Interviewer: The target is a DUF1573 domain-containing protein from Bacteroidales: MRINLLFIMLVSSLSVSAKPVLELSEEIVDFGAVRLDPTVHRKKLLVKNIGDEPLVINQVSSTCHCVEASWWIRPIEPGSSDTIQIDFEPDVSGKVSKKLIIYSNAQNRRVPFRVKADVHFTGIPRRLED

The starting minibinder is: SREEVERLIDEAERIIEDVERNIERMDVYEKLRRVNAANNLLQAAQRMVRRFRWAIAERGGGSEEDRELQRFIERMMERIDELMQRAFELAMQ

Designer: Every structure and binding outcome here is a computed prediction, not a measurement.

Interviewer: Would you expect Val35Ala with Asn36Phe to help this binder engage the target?

Designer: No, they should hinder engagement. Both sit on the binder's second helix, facing a target loop. Ala35 scarcely reaches target Ile73, where valine rested. Phe36 keeps asparagine's contact with target Trp72 and Ile73 and adds Arg74, but cannot hydrogen-bond to the Ile73 backbone. Either loss could matter. The starting design remains our template, the best so far.

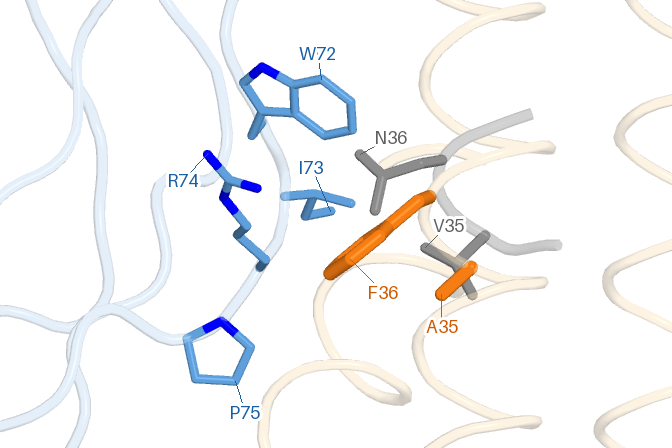
Asn36Phe and Val35Ala beside target Trp72, Ile73, Arg74 and Pro75, with old side chains gray, new ones orange and target residues blue. Throughout, dashed lines are the polar contacts of just the one model drawn; the text goes by what most predictions agree on, which may be fewer bonds.

Interviewer: Is Val35Ile with Arg50Gln a neutral change for binding?

Designer: No, it's predicted to be very detrimental. Ile35, though larger, only grazes target Ile73. Uncharged Gln50 gives up the salt bridge to target Glu68, and binder Arg51 turns from target Glu89 to take it over. That suggests Glu68 favors a positive partner. Neither swap stays.

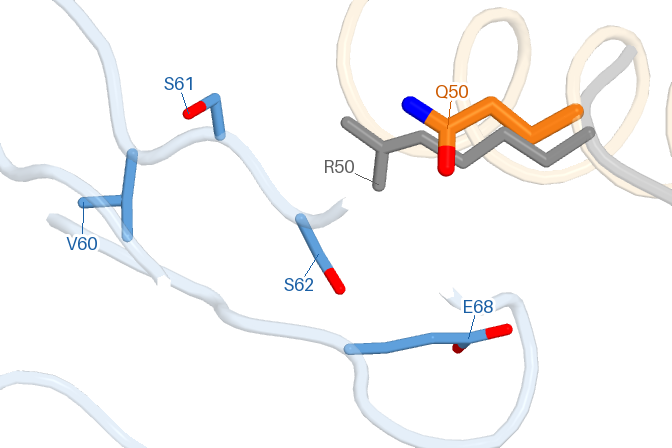
Arg50Gln with target Val60, Ser61, Ser62 and Glu68.

Interviewer: Does the binder bind better with Gln46Arg and Ala87Met?

Designer: No, far worse in the prediction. Gln46 hydrogen-bonds to target Gln59, whereas Arg46 engages target His65 and Glu68, and the binder sits differently. Position 87, on the third helix, hardly meets the target either way. The new salt bridge may come at the expense of the original fit, so the template stands.

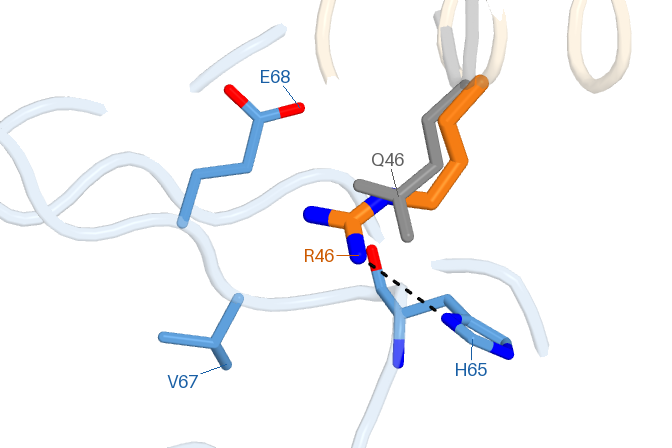
Gln46Arg with target His65, Val67 and Glu68, the old binder overlaid on the new pose.

Interviewer: Label Leu32Ile with Arg47Glu as gain, loss or neutral.

Designer: A large predicted loss, so both are dropped. In the template, Leu32 lies against target Pro75, while Arg47 touches target Glu68 and hydrogen-bonds to Ser70. The variant has no reliable placement to inspect, but putting an acid beside Glu68 plausibly causes repulsion.

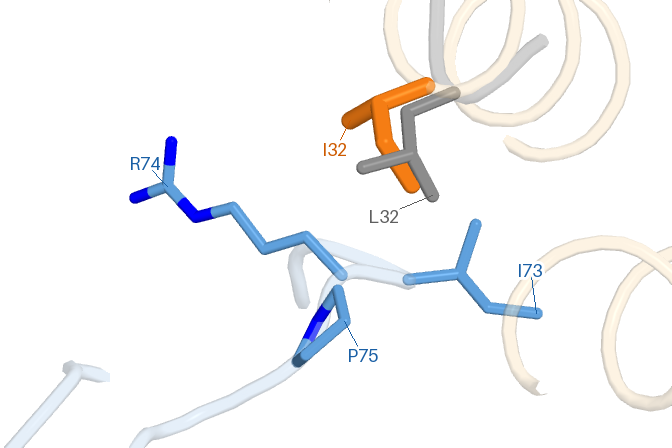
Leu32Ile with target Ile73, Arg74 and Pro75.

Interviewer: If the template acquires Arg50His and Met84Gln, which way would binding move?

Designer: Probably nowhere, so the template is unchanged. His50 trades the salt bridge for a hydrogen bond to target Glu68 and leans on target His65. On the third helix, Met84's packing against target Gln59 and Trp71 becomes a hydrogen bond to Gln59. Binder Arg47 also pairs with target Asp87. These new interactions may offset the lost ones.

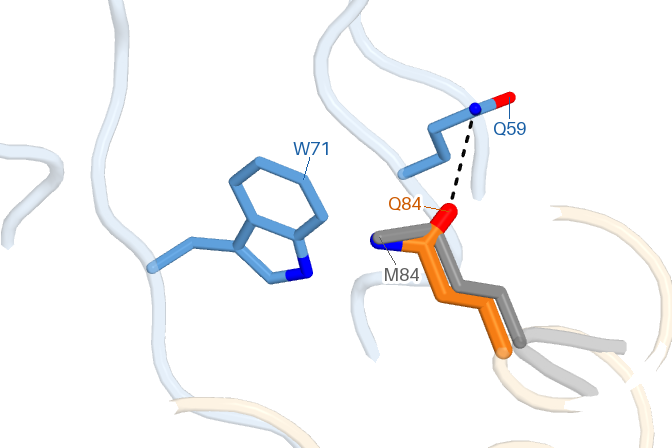
Met84Gln with target Gln59 and Trp71.

Interviewer: How do Trp54Tyr and Met84Phe alter recognition of the target?

Designer: Predicted recognition improves, and both enter the template. Tyr54 rests on target His65 as tryptophan did, and Phe84 keeps methionine's partners, target Gln59 and Trp71. Elsewhere, binder Leu32 reaches target Arg74 and binder Asn39 bonds to the Trp71 backbone, though binder Arg51 loses its salt bridge. A rigid ring may suit Trp71 better than a flexible chain, but neither swap can take sole credit.

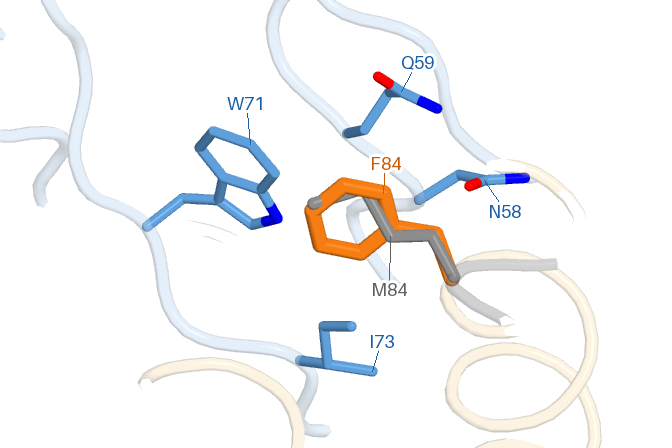
Met84Phe with target Asn58, Gln59, Trp71 and Ile73.

Interviewer: Should Tyr54Trp with Ala91Ser help engagement?

Designer: No, they should hinder it badly, and neither is kept. Both positions retain their target partners, His65 for 54 and Ile73 for 91, while binder Phe88 slips off target Ile57. The contacts hardly explain so large a drop. Since the starting design accommodates Trp54, I suspect serine's hydroxyl beside the greasy Ile73.

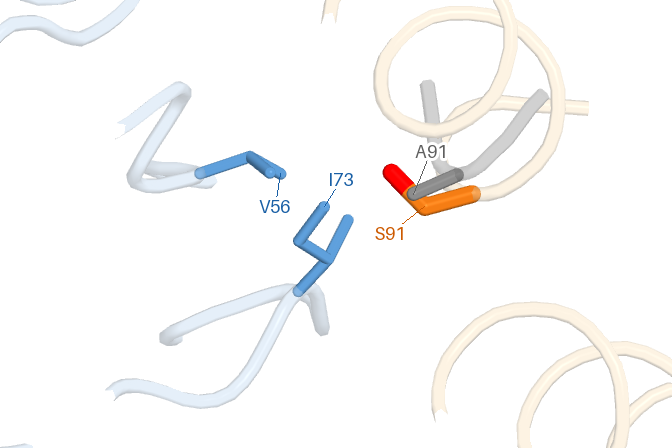
Ala91Ser with target Val56 and Ile73.

Interviewer: Are Asn36Gln and Gln43Phe neutral together?

Designer: No, they're predicted to be beneficial, and the template takes both. Gln36, one carbon longer, keeps asparagine's packing and hydrogen-bonds to the target backbone at Trp71 as well as Ile73. Phe43 surrenders glutamine's bond to the Trp71 backbone but lies against target Ser70 and Trp71. Binder Asn39 lets go, while binder Arg51 regains target Glu89. The swaps may be complementary, with one satisfying the backbone and the other covering the strand.

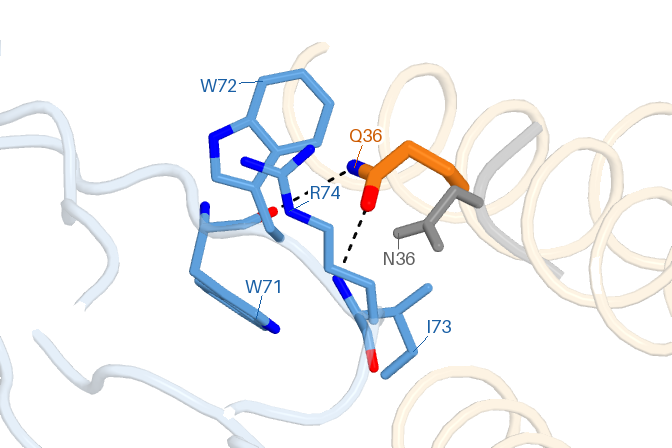
Asn36Gln with target Trp71, Trp72, Ile73 and Arg74.

Interviewer: Is binding better with Leu32Met and Phe88Trp?

Designer: No, it's modelled as much worse. Phe88 nestles among target Val56, Ile57, Asn58, Ser104 and Asn105, but Trp88 retains only Asn58. Met32 leaves target Arg74 and Pro75 for Ile73. The binder shifts and Arg51 loses its salt bridge. Tryptophan may be too bulky for that spot. We keep the template.

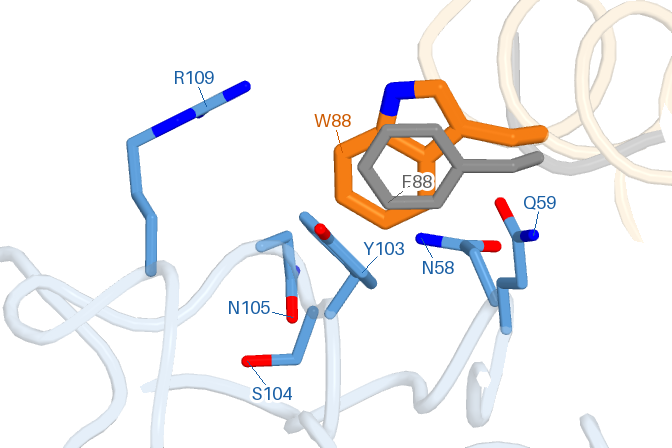
Phe88Trp with target Asn58, Gln59, Tyr103, Ser104, Asn105 and Arg109, the old binder overlaid on the new pose.

Interviewer: Gain, loss or neutral for Arg51Lys with Ala91Asn?

Designer: A heavy computed loss, so neither carries forward. Lys51 keeps the charge but finds no lasting partner in place of target Glu89. Asn91 abandons target Ile73 and hydrogen-bonds to target Gln59 and the Asn58 backbone in a different binding arrangement. As with serine, a polar group at 91 may be unwelcome beside Ile73.

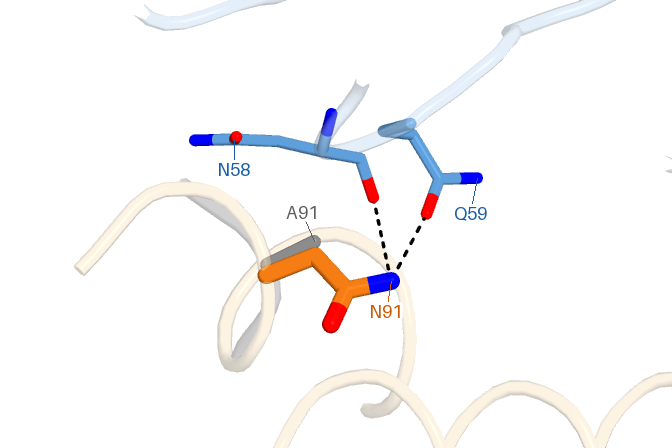
Ala91Asn with target Asn58 and Gln59, the old binder overlaid on the new pose.

Interviewer: Suppose the template gains Gln46Met and Arg50Tyr. Where does binding go?

Designer: Sharply downward, most likely, and we leave both out. In this template Gln46 merely brushes target Glu68, but Arg50 forms a salt bridge with it, bonds to the target's Ser62 backbone and lies along His65. The variant cannot be placed with confidence. Losing such a well-connected arginine is the likelier cause.

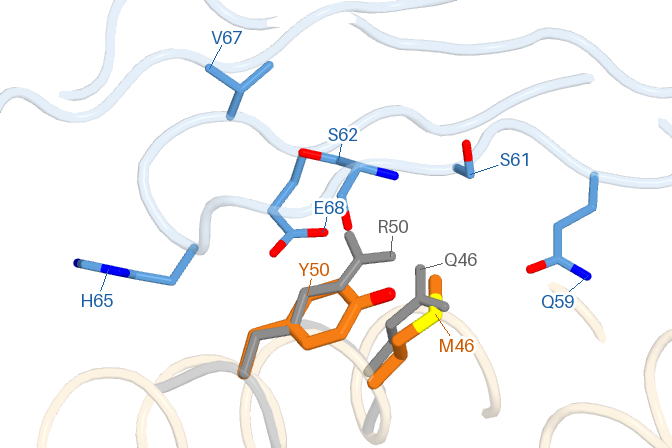
Arg50Tyr and Gln46Met with target Gln59, Ser61, Ser62, His65, Val67 and Glu68, the variant overlaid on the earlier pose.

Interviewer: What do Phe43Ser and Gln46Arg do to recognition?

Designer: It's predicted to worsen, so the template holds. Little Ser43 loses the ring's contact with target Ser70 and Trp71. Arg46 again takes up target His65 and Glu68, and again the binder repositions. It may compete for partners that binder Arg50 already serves.

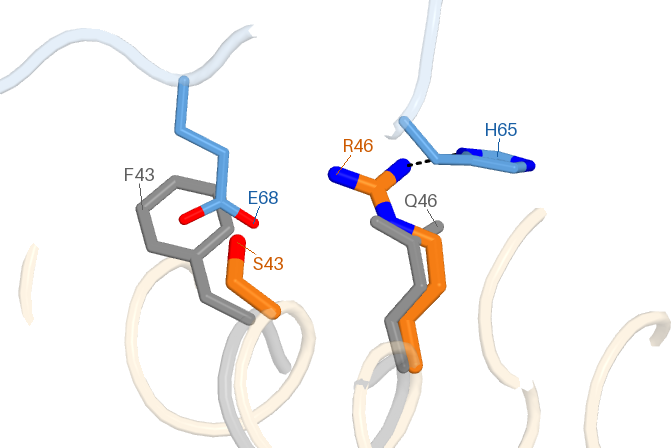
Gln46Arg and Phe43Ser with target His65 and Glu68, the old binder overlaid on the new pose.

Interviewer: Would you expect Leu32Ala with Arg50Gly to help?

Designer: No, they should severely hinder engagement, and both are discarded. No dependable complex emerges. Alanine trims the side chain that met target Arg74 and Pro75, while glycine removes the one spanning target Ser62, His65 and Glu68. Glycine also tends to loosen helices, which could add to the damage.

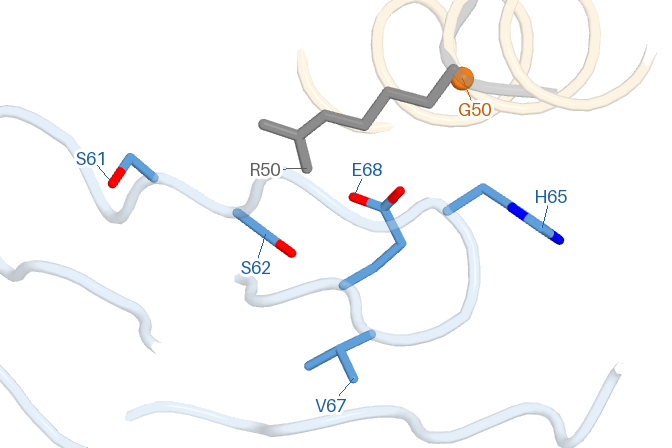
Arg50Gly with target Ser61, Ser62, His65, Val67 and Glu68, the variant overlaid on the earlier pose.

Interviewer: Is Tyr54Glu with Met92Leu a neutral change?

Designer: Yes, about neutral as predicted, which leaves the template as it is. Glu54 still touches target His65 and adds a hydrogen bond, but sits near the like charge of target Asp91, so the effects may cancel. Leu92 meets target Val56 and Asn105 just as methionine does.

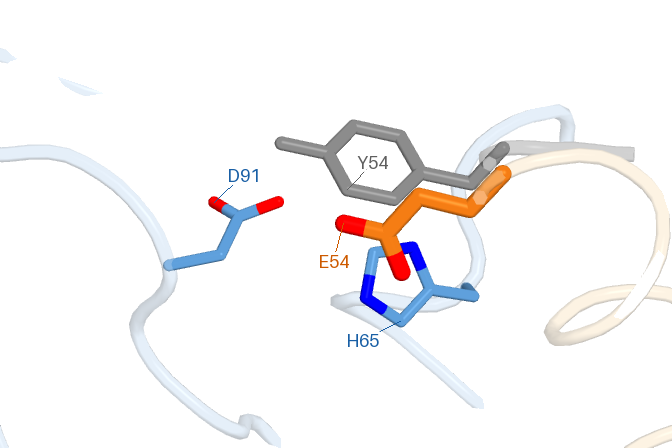
Tyr54Glu with target His65 and Asp91.

Interviewer: Does the binder do better with Arg50Ile and Phe88Pro?

Designer: No, predicted binding is far worse, and neither survives. Ile50 forfeits arginine's interactions around target Glu68. Pro88 loses the patch around target Val56 and only skims Gln59 and Ser61, with the binder docked differently. Proline lacks a backbone amide hydrogen, so it may also distort the third helix.

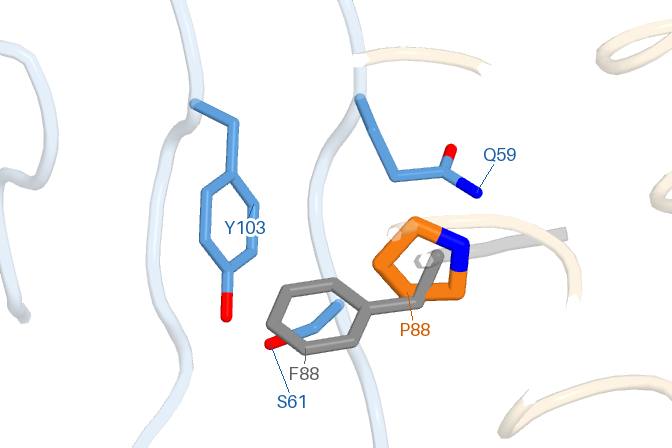
Phe88Pro with target Gln59, Ser61 and Tyr103, the old binder overlaid on the new pose.

Interviewer: How would you label Arg51His with Phe88Thr?

Designer: Roughly neutral in the prediction, so neither is adopted. His51 loses target Glu89 and finds no stable replacement. Thr88 leaves phenylalanine's patch, hydrogen-bonds to target Gln59 and touches Tyr103. The binder sits differently, so this may be an alternative fit rather than evidence that Phe88 is dispensable in the original one.

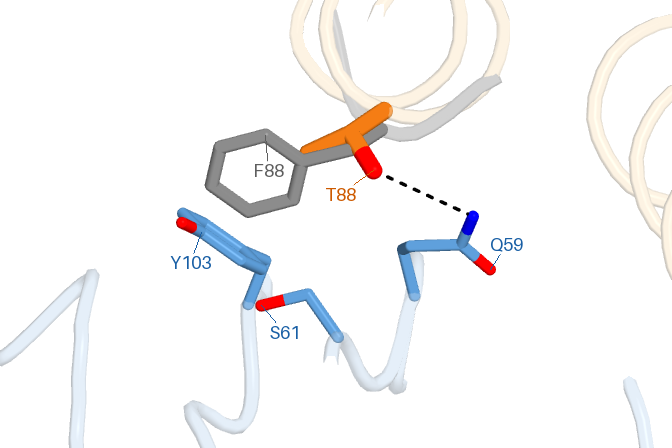
Phe88Thr with target Gln59, Ser61 and Tyr103, the old binder overlaid on the new pose.

Interviewer: Which design comes out best overall?

Designer: The template carrying Asn36Gln, Gln43Phe, Trp54Tyr and Met84Phe, which has a confidently modelled interface and better predicted binding than the start: SREEVERLIDEAERIIEDVERNIERMDVYEKLRRVQAANNLLFAAQRMVRRFRYAIAERGGGSEEDRELQRFIERMMERIDELFQRAFELAMQ

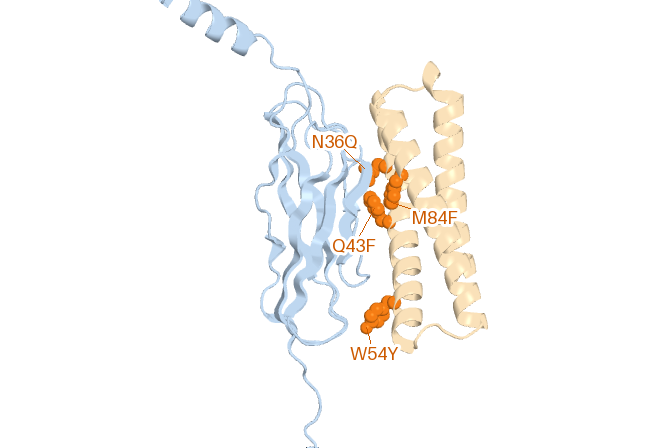
The whole final complex, with the target pale blue, the binder pale orange and side chains that differ from the start as orange spheres.

Interviewer: What does this target want from a binder?

Designer: The predictions favor aromatic rings at binder positions 43 and 84 against target Trp71, with glutamine at 36 bonding to the nearby backbone. They favor nonpolar Leu32, Val35 and Ala91 along the target's Ile73 to Pro75 loop, and Phe88 in the patch by target Val56 and Asn105. Arginines at 47, 50 and 51 suit target Glu68 and Glu89, although histidine at 50 is tolerated in one pairing. Positions 54 and 92 look more forgiving, provided they still reach target His65 and Val56 respectively.

They argue against an acid at 47, arginine at 46, polar residues at 91, tryptophan or proline at 88, and replacements at 50 that lose hold of Glu68. Because the swaps come in pairs, each single-position preference remains an inference.